Substitutions in a nanobody against a TrmB domain protein

The target is the transcription regulator TrmB N-terminal domain-containing protein from Chloroflexota.

Target sequence: MFGSKQGKQQRLDQYEALLAETPLTAAELAYRLGVPRSTVIRDLPLLEERGLLLSEDEEGRLHMFRRWW

Starting nanobody (VHH) sequence: QVQLVESGGGVVQPGRSLRLSCAASGFTSSIDMMGWYRQAPGKQRELVARIKVGDGSTNYADSVKGRFTISRDNSKNTMYLQMNSLKPEDTAVYYCAALVRLGSSLYREYWGQGTQVTVSS

Computed backbone of the complex, before any changes:
Amino acid sequence: MFGSKQGKQQRLDQYEALLAETPLTAAELAYRLGVPRSTVIRDLPLLEERGLLLSEDEEGRLHMFRRWW
Amino acid sequence: QVQLVESGGGVVQPGRSLRLSCAASGFTSSIDMMGWYRQAPGKQRELVARIKVGDGSTNYADSVKGRFTISRDNSKNTMYLQMNSLKPEDTAVYYCAALVRLGSSLYREYWGQGTQVTVSS
């Protein structure tokens, strides 16, 4: 259980870093991290715990922004 | 059937004001946030201002704070951007956006077609 938590937080760090550079699709994030797309889909909602939100554009690219409320 | 229609753009001299409007129609789900973005030639689109529909809280880009005011008329489902003390660097196409919540932390973006604002002497 201990390593599982660290792995998840490391992936969340990577999503945050990648999305801060440019909007990416879930598939592109999966490719960059070397994980299944389903892992990315399950992980992304957890970014809200960090005060981060995602808006999806017409191409499926995720644009990250910080919650201000 | 979802539409966001901007209006109010134009050509004005520096120091003058413009008021942009964005009328939203055809939405079947509640809009959670609305906002204004702008894109100048050769630059990436940038956030100008957002408003949270439920409580009216606002967020502004540093470059427009104190000069621009976002507001919303709930009775008309219309959002406004009052742009005072306009500068040449405010020249851009201004886009209205609406964000509809899809799930935890995730939104779907809807966009208008844009209205040109040109600030030139």

All structures and binding outcomes here are computed predictions, not measurements.

The Glu109Asp mutant is set against the starting nanobody, our initial reference, and its predicted binding is far inferior. Glu109, in the binder's CDR3 loop, hydrogen-bonds to target Ser55, lies against Ser55, Glu56 and Asp57, and pairs its backbone with that of Glu56. The mutant has no reliable placement on the target. Aspartate keeps the charge but is one methylene shorter, which suggests that reach matters here.

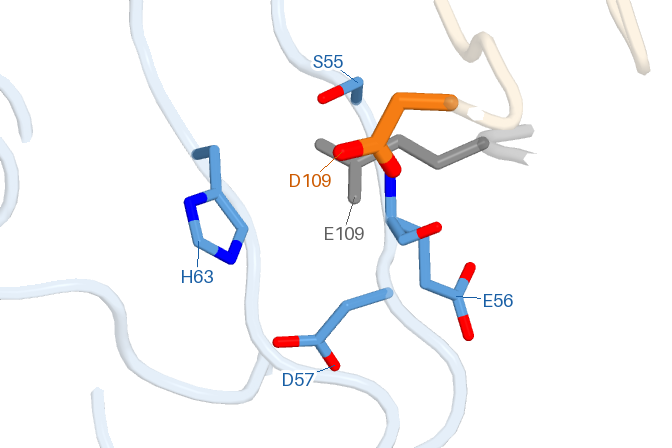
Glu109Asp, with the old side chain in gray, the new one in orange, and target Ser55, Glu56, Asp57 and His63 in blue. Throughout, dashed lines are the polar contacts of just the one model drawn; only those that persist from model to model count as bonds in the text.

For this binder, Arg50Lys is predicted to hinder binding severely. Arg50, in CDR2, rests against target Phe65 and Trp68, whereas lysine leaves the complex poorly defined. Arginine's flat guanidinium group may suit these aromatic rings in a way that a positive charge alone cannot.

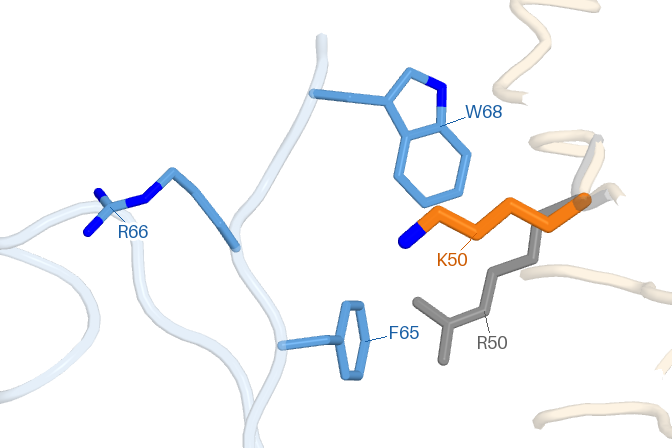
Arg50Lys, overlaid on the reference pose, with target Phe65, Arg66 and Trp68.

The Lys52Met mutant's predicted affinity decreases sharply. Lys52, also in CDR2, lies against target Trp69, and with methionine no dependable binding mode emerges. Methionine is similar in length but neutral, so a lost attraction between a cation and the indole ring is one plausible cause.

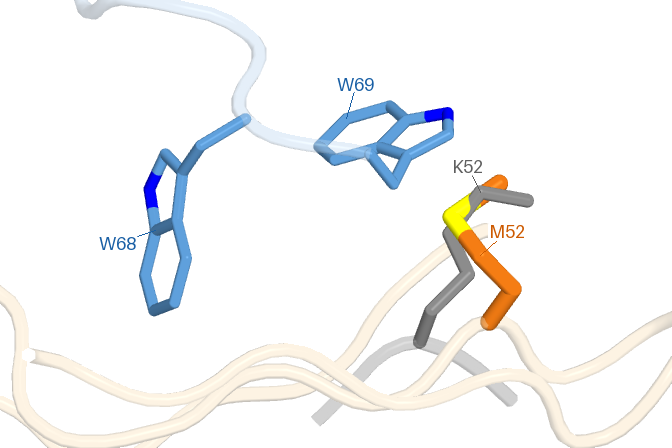
Lys52Met beside target Trp68 and Trp69.

Compared with the reference, Glu109Ser shows much poorer modelled binding. Its contacts cannot be assigned, but serine is probably too short to cover target Ser55 through Asp57 as glutamate does. Shortening this side chain is thus costly with or without the charge.

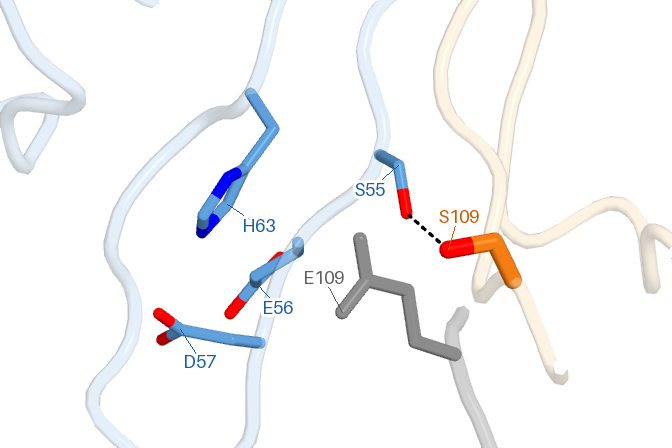
Glu109Ser with target Ser55, Glu56, Asp57 and His63.

Tyr107Met is expected to hinder binding greatly. Tyr107, in CDR3, covers target Leu53, Ser55 and Phe65, while its backbone hydrogen-bonds to those of Leu54 and Glu56, as neighbouring strands do in a sheet. The mutant's position is uncertain. A flexible methionine may be a poor replacement for a broad ring that supports this pairing.

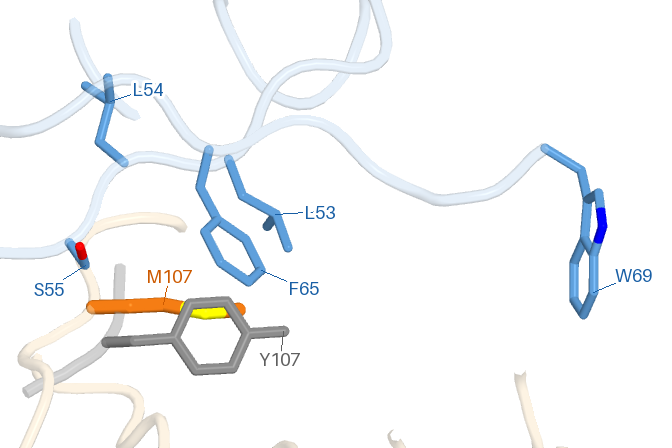
Tyr107Met with target Leu53, Leu54, Ser55 and Phe65.

With Ser57Trp + Ser105Tyr + Tyr107Leu, computed affinity falls steeply. In the reference, CDR2 Ser57 only grazes target Trp68 and Trp69, while CDR3 Ser105 meets target Glu48 and Leu53 and pairs with the Leu54 backbone. Both serines become bulky, the ring at 107 disappears, and no convincing complex results. The blame cannot be divided among these changes.

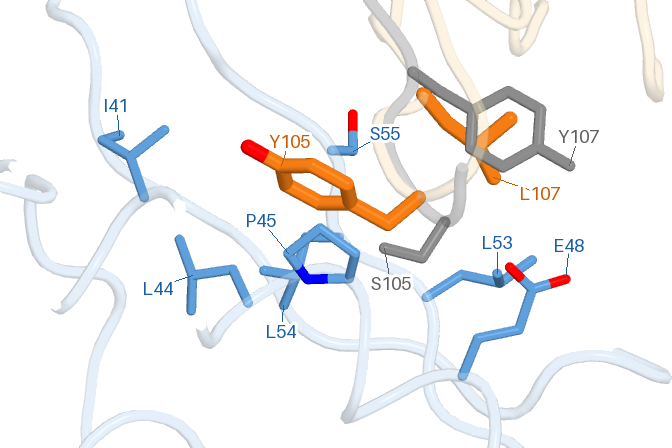
Tyr107Leu + Ser105Tyr near target Pro45, Glu48, Leu53 and Leu54.

Set against the reference, Ser105Arg is far inferior in predicted binding. A positive charge near target Glu48 looks attractive, yet the mutant cannot be placed reliably. The long side chain may disturb the backbone pairing that serine makes with target Leu54.

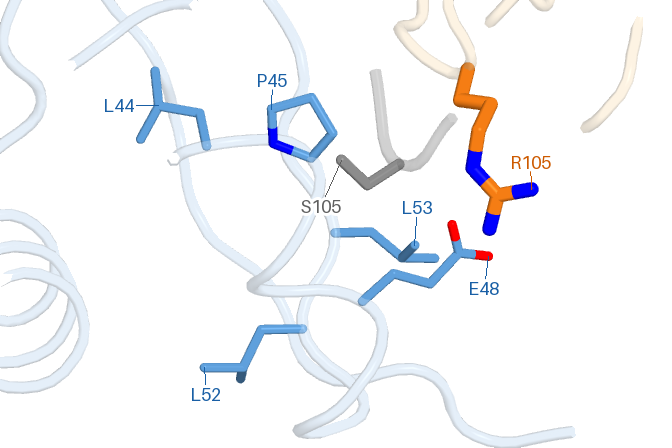
Ser105Arg, overlaid on the reference pose, with target Leu44, Pro45, Glu48 and Leu53.

For this binder, Met33Phe is predicted to help binding. Met33, in CDR1, touches target Phe65, Trp68 and Trp69. Phenylalanine keeps the tryptophan contacts but gives up Phe65, and binder Thr58 gains a backbone hydrogen bond to target Trp68. A more rigid hydrophobic side chain may seat this aromatic patch better. The mutant becomes the reference.

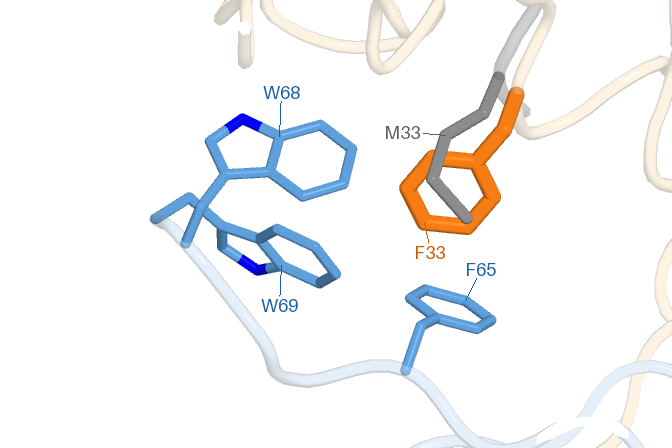
Met33Phe with target Phe65, Trp68 and Trp69.

The modelled affinity of Asn59Val + Ser105Tyr + Glu109Ser decreases relative to this new reference. Val59, in CDR2, retains the contact with target Trp68. Tyr105 spreads over target Leu44, Pro45, Glu48 and Leu54 with its backbone pairing intact. Ser109 keeps only the backbone bond to target Glu56, losing glutamate's packing and its hydrogen bond to Ser55. Elsewhere, binder Gln44 bonds to the target Glu21 backbone and binder Lys52 reaches target Trp68, but the Thr58 bond is lost. Given the earlier Glu109Ser result, the losses at 109 plausibly outweigh the gains.

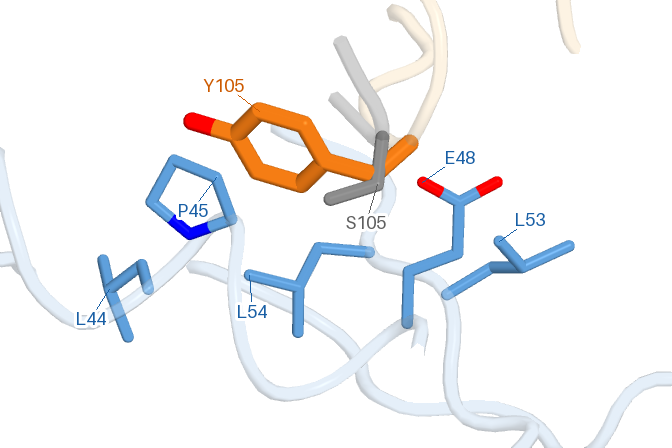
Ser105Tyr among target Leu44, Pro45, Glu48, Leu53 and Leu54.

Ser105Arg, now set against the Phe33 reference, has inferior predicted binding. This time the contacts are readable: arginine forms a salt bridge with target Glu48 and leans on Pro45, but the backbone hydrogen bond to Leu54 is gone. The new charge pair apparently does not repay the lost strand pairing.

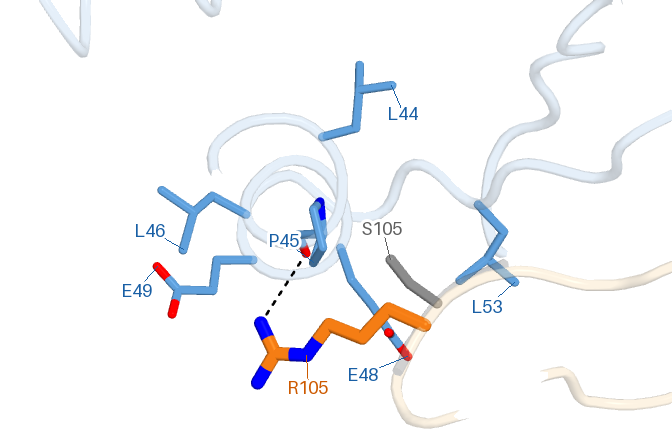
Ser105Arg with target Pro45, Glu48, Glu49 and Leu53.

Phe33Leu + Ile51Leu + Lys52Tyr is computed to hinder binding badly. All three binder positions lie near the target's tryptophans: Phe33 contacts both, Ile51 brushes Trp68, and Lys52 contacts Trp69. The mutant yields no trustworthy arrangement. Removing lysine echoes Lys52Met, although the other substitutions may contribute.

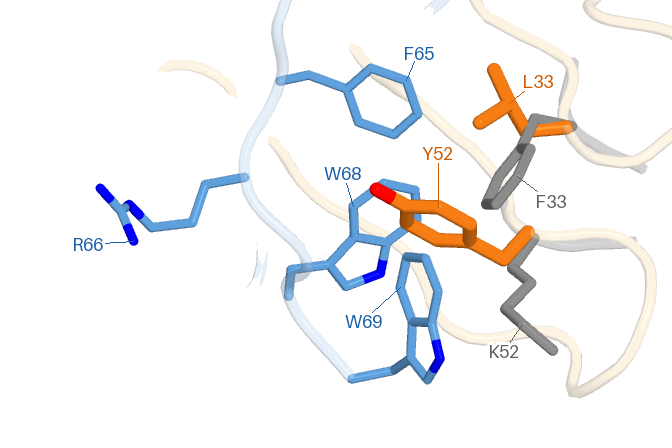
Lys52Tyr + Phe33Leu, overlaid on the reference pose, with target Phe65, Trp68 and Trp69.

The predicted affinity of Phe33Ile + Arg101Ile + Arg108Lys increases. Ile33 recovers the contact with target Phe65 while keeping Trp68 and Trp69. Binder Ser57 exchanges its hydrogen bond to target Trp68 for a backbone one, and the Thr58 bond disappears. In the starting design, CDR3 Arg101 and Arg108 form salt bridges with target Glu48 and Glu56 respectively, but these are already absent in the Phe33 reference. Ile101 likewise has no lasting contact, and Lys108 only skims target Glu56, Asp57 and Glu58. A better fit of branched isoleucine on the aromatic patch is a reasonable inference, though no mutant isolates it. All three substitutions pass into the new reference.

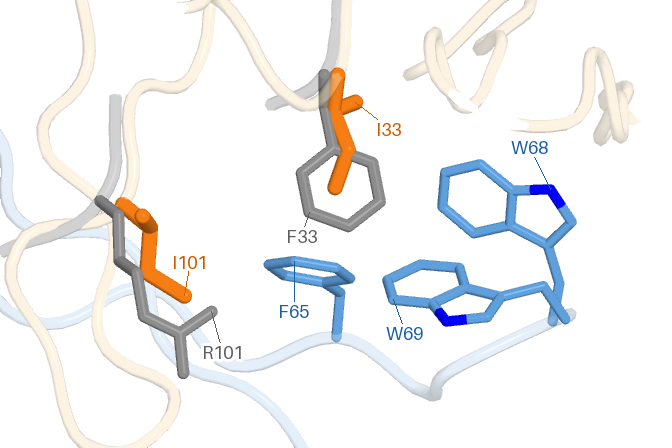
Phe33Ile + Arg101Ile, with target Phe65, Trp68 and Trp69.

Against this reference, Ile33Phe + Tyr107Lys + Glu109His is far inferior in modelled binding. No clear complex emerges. Phenylalanine at 33 has already been tolerated, so suspicion falls on replacing Tyr107 and Glu109, which together hold the target segment from Leu53 to Asp57.

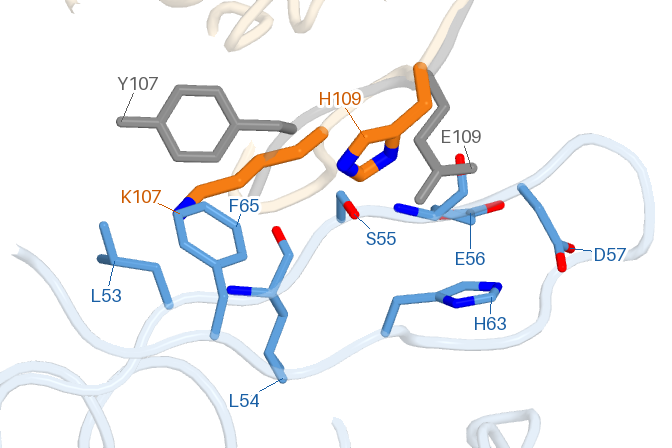
Glu109His + Tyr107Lys, overlaid on the reference pose, with target Leu53 through Asp57 and Phe65.

For this binder, Ile51Val + Ser104Val + Ser105Phe is predicted to hinder binding greatly. In the reference, CDR3 Ser104 sits on target Pro45, and Ser105 engages target Glu48 and the Leu54 backbone. The mutant docks differently: Val104 meets target Pro23, Phe105 meets target Glu21, Thr22 and Pro23, and position 51 loses its faint contact with target Trp68. Larger, more hydrophobic residues may fit the original site poorly, and the new contacts do not appear to compensate.

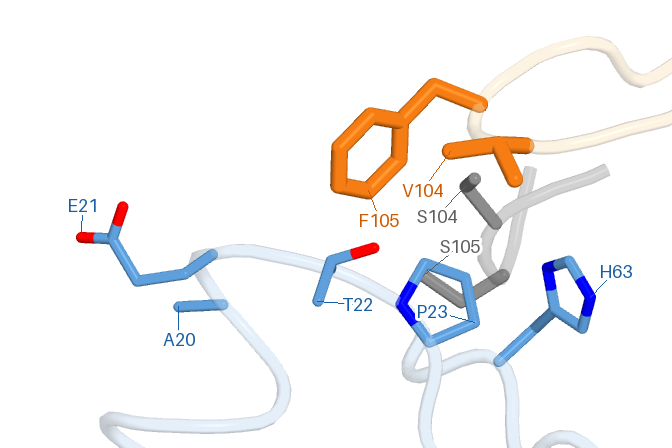
Ser105Phe + Ser104Val, with the old binder overlaid on the new pose, near target Glu21, Thr22 and Pro23.

With Thr28Ile + Ile33Pro + Lys108Arg, expected affinity decreases by a wide margin. Position 28, in CDR1, makes no stable contact either way, and position 108 stays peripheral. Pro33 keeps the target tryptophans but loses Phe65. The hydrogen bonds from binder Ser57 to target Trp68 and from binder Glu109 to target Ser55 also vanish. Proline, which constrains the backbone, is the likeliest cause, though it is not tested alone.

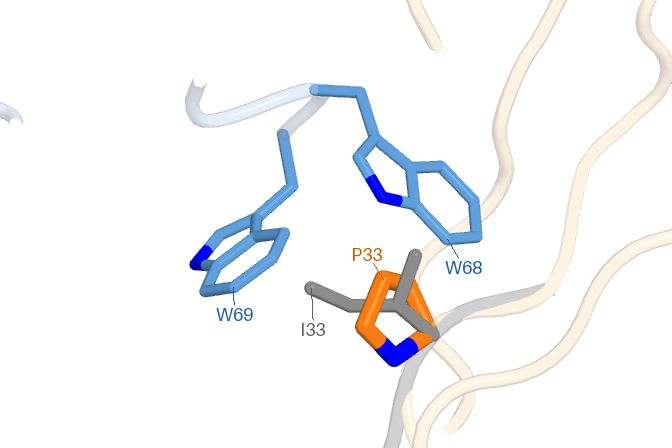
Ile33Pro, with the old binder overlaid on the new pose, beside target Trp68 and Trp69.

Compared with the reference, Ile33Asn + Leu99Phe + Ser105Thr has much weaker computed binding. Polar Asn33 retains only Trp68 of the target's aromatic patch. Leu99, in CDR3, touches target Ser55 and Phe65, but Phe99 touches only Ser55. Thr105 contacts target Glu48 and Leu53 without the backbone bond to Leu54. Binder Lys108 gains a hydrogen bond to the target Asp57 backbone, while binder Ser57 loses its bond to Trp68. Erosion of both the aromatic packing and the strand pairing probably explains the result.

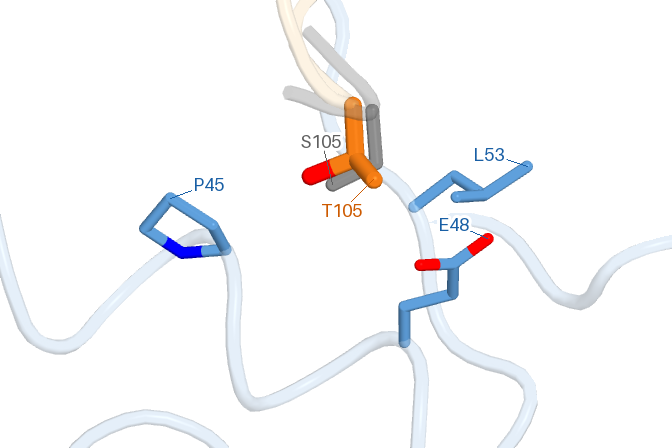
Ser105Thr with target Pro45, Glu48 and Leu53.

Ile33Tyr + Ser105Trp + Leu106Asn is predicted to hinder binding severely. It puts large rings at 33 and 105 and replaces CDR3 Leu106, which lies against target Leu54, with a polar residue. Crowding and lost hydrophobic contact are both possible, but the modelled complex is too uncertain to tell.

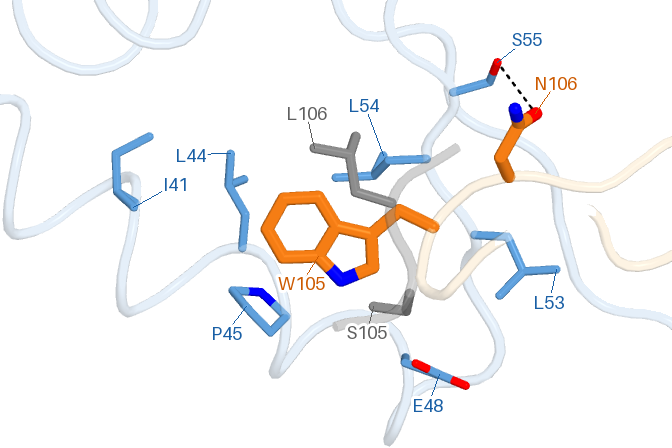
Ser105Trp + Leu106Asn near target Leu44, Pro45, Glu48 and Leu54.

The Lys108Tyr mutant's predicted affinity drops sharply. Lys108 makes only glancing contact with target Glu56, Asp57 and Glu58, yet tyrosine leaves the binder without a settled position. Direct contacts do not explain so large an effect. Since lysine and arginine both occur here in favored designs, a positive charge near this acidic stretch may matter.

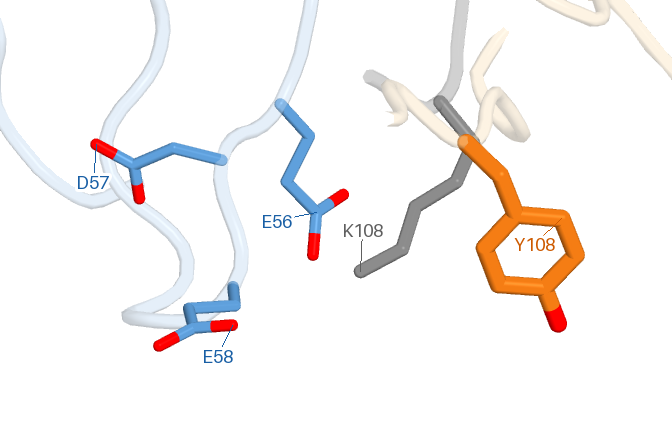
Lys108Tyr, overlaid on the reference pose, with target Glu56, Asp57 and Glu58.

Set against the reference, Thr58Ser + Ser105Asp + Tyr107Arg is far inferior in predicted binding. Its geometry is unresolved, so any reason is tentative. Thr58, in CDR2, has only marginal contact with target Trp68. More likely, Asp105 is repelled by target Glu48, or Arg107 cannot replace tyrosine against target Leu53 and Phe65.

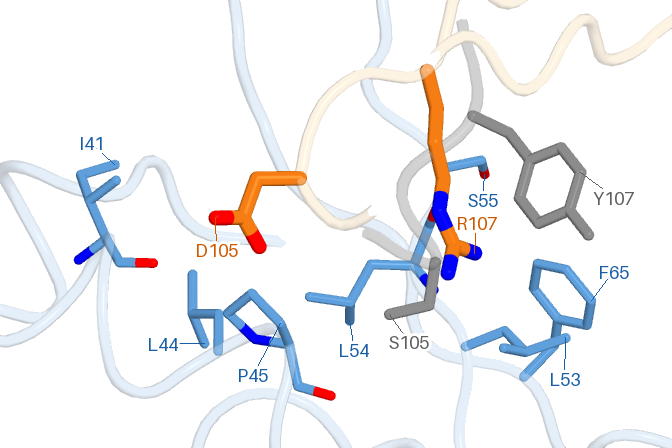
Tyr107Arg + Ser105Asp, overlaid on the reference pose, with target Pro45, Leu53, Leu54, Ser55 and Phe65.

The best design overall carries Met33Ile + Arg101Ile + Arg108Lys. It is predicted to bind far better than the starting nanobody, and its interface is modelled with confidence.

Final sequence: QVQLVESGGGVVQPGRSLRLSCAASGFTSSIDIMGWYRQAPGKQRELVARIKVGDGSTNYADSVKGRFTISRDNSKNTMYLQMNSLKPEDTAVYYCAALVILGSSLYKEYWGQGTQVTVSS

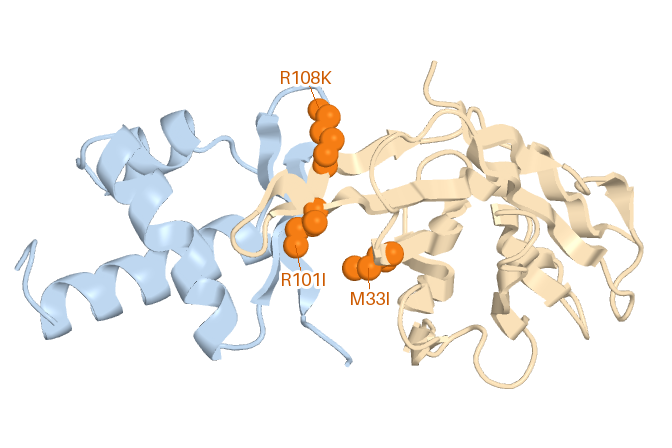
The whole final complex, with the target in pale blue, the binder in pale orange, and side chains that differ from the start as orange spheres.

The predictions favor a binder whose CDR3 pairs with the target strand at Leu54 and Glu56, through the backbones of positions 105, 107 and 109. The preferred side chains are a small serine at 105, an aromatic tyrosine at 107 and a full-length glutamate at 109, with a positive residue at 108. Leu106 adds hydrophobic contact, although it is never varied alone, and position 101 need not be charged.

They also favor covering the target's aromatic patch of Phe65, Trp68 and Trp69. The binder does this with a hydrophobic residue at 33, isoleucine in the best design, together with Arg50 and Lys52, supported by Ser57, Asn59 and Leu99. The changes to avoid, on these predictions, are shortening Glu109, replacing Tyr107, swapping Arg50 for lysine, removing the charge at 52 or 108, and trading the backbone bond at 105 for a salt bridge. Proline or asparagine at 33 also looks unfavorable, though that evidence comes only from combined substitutions.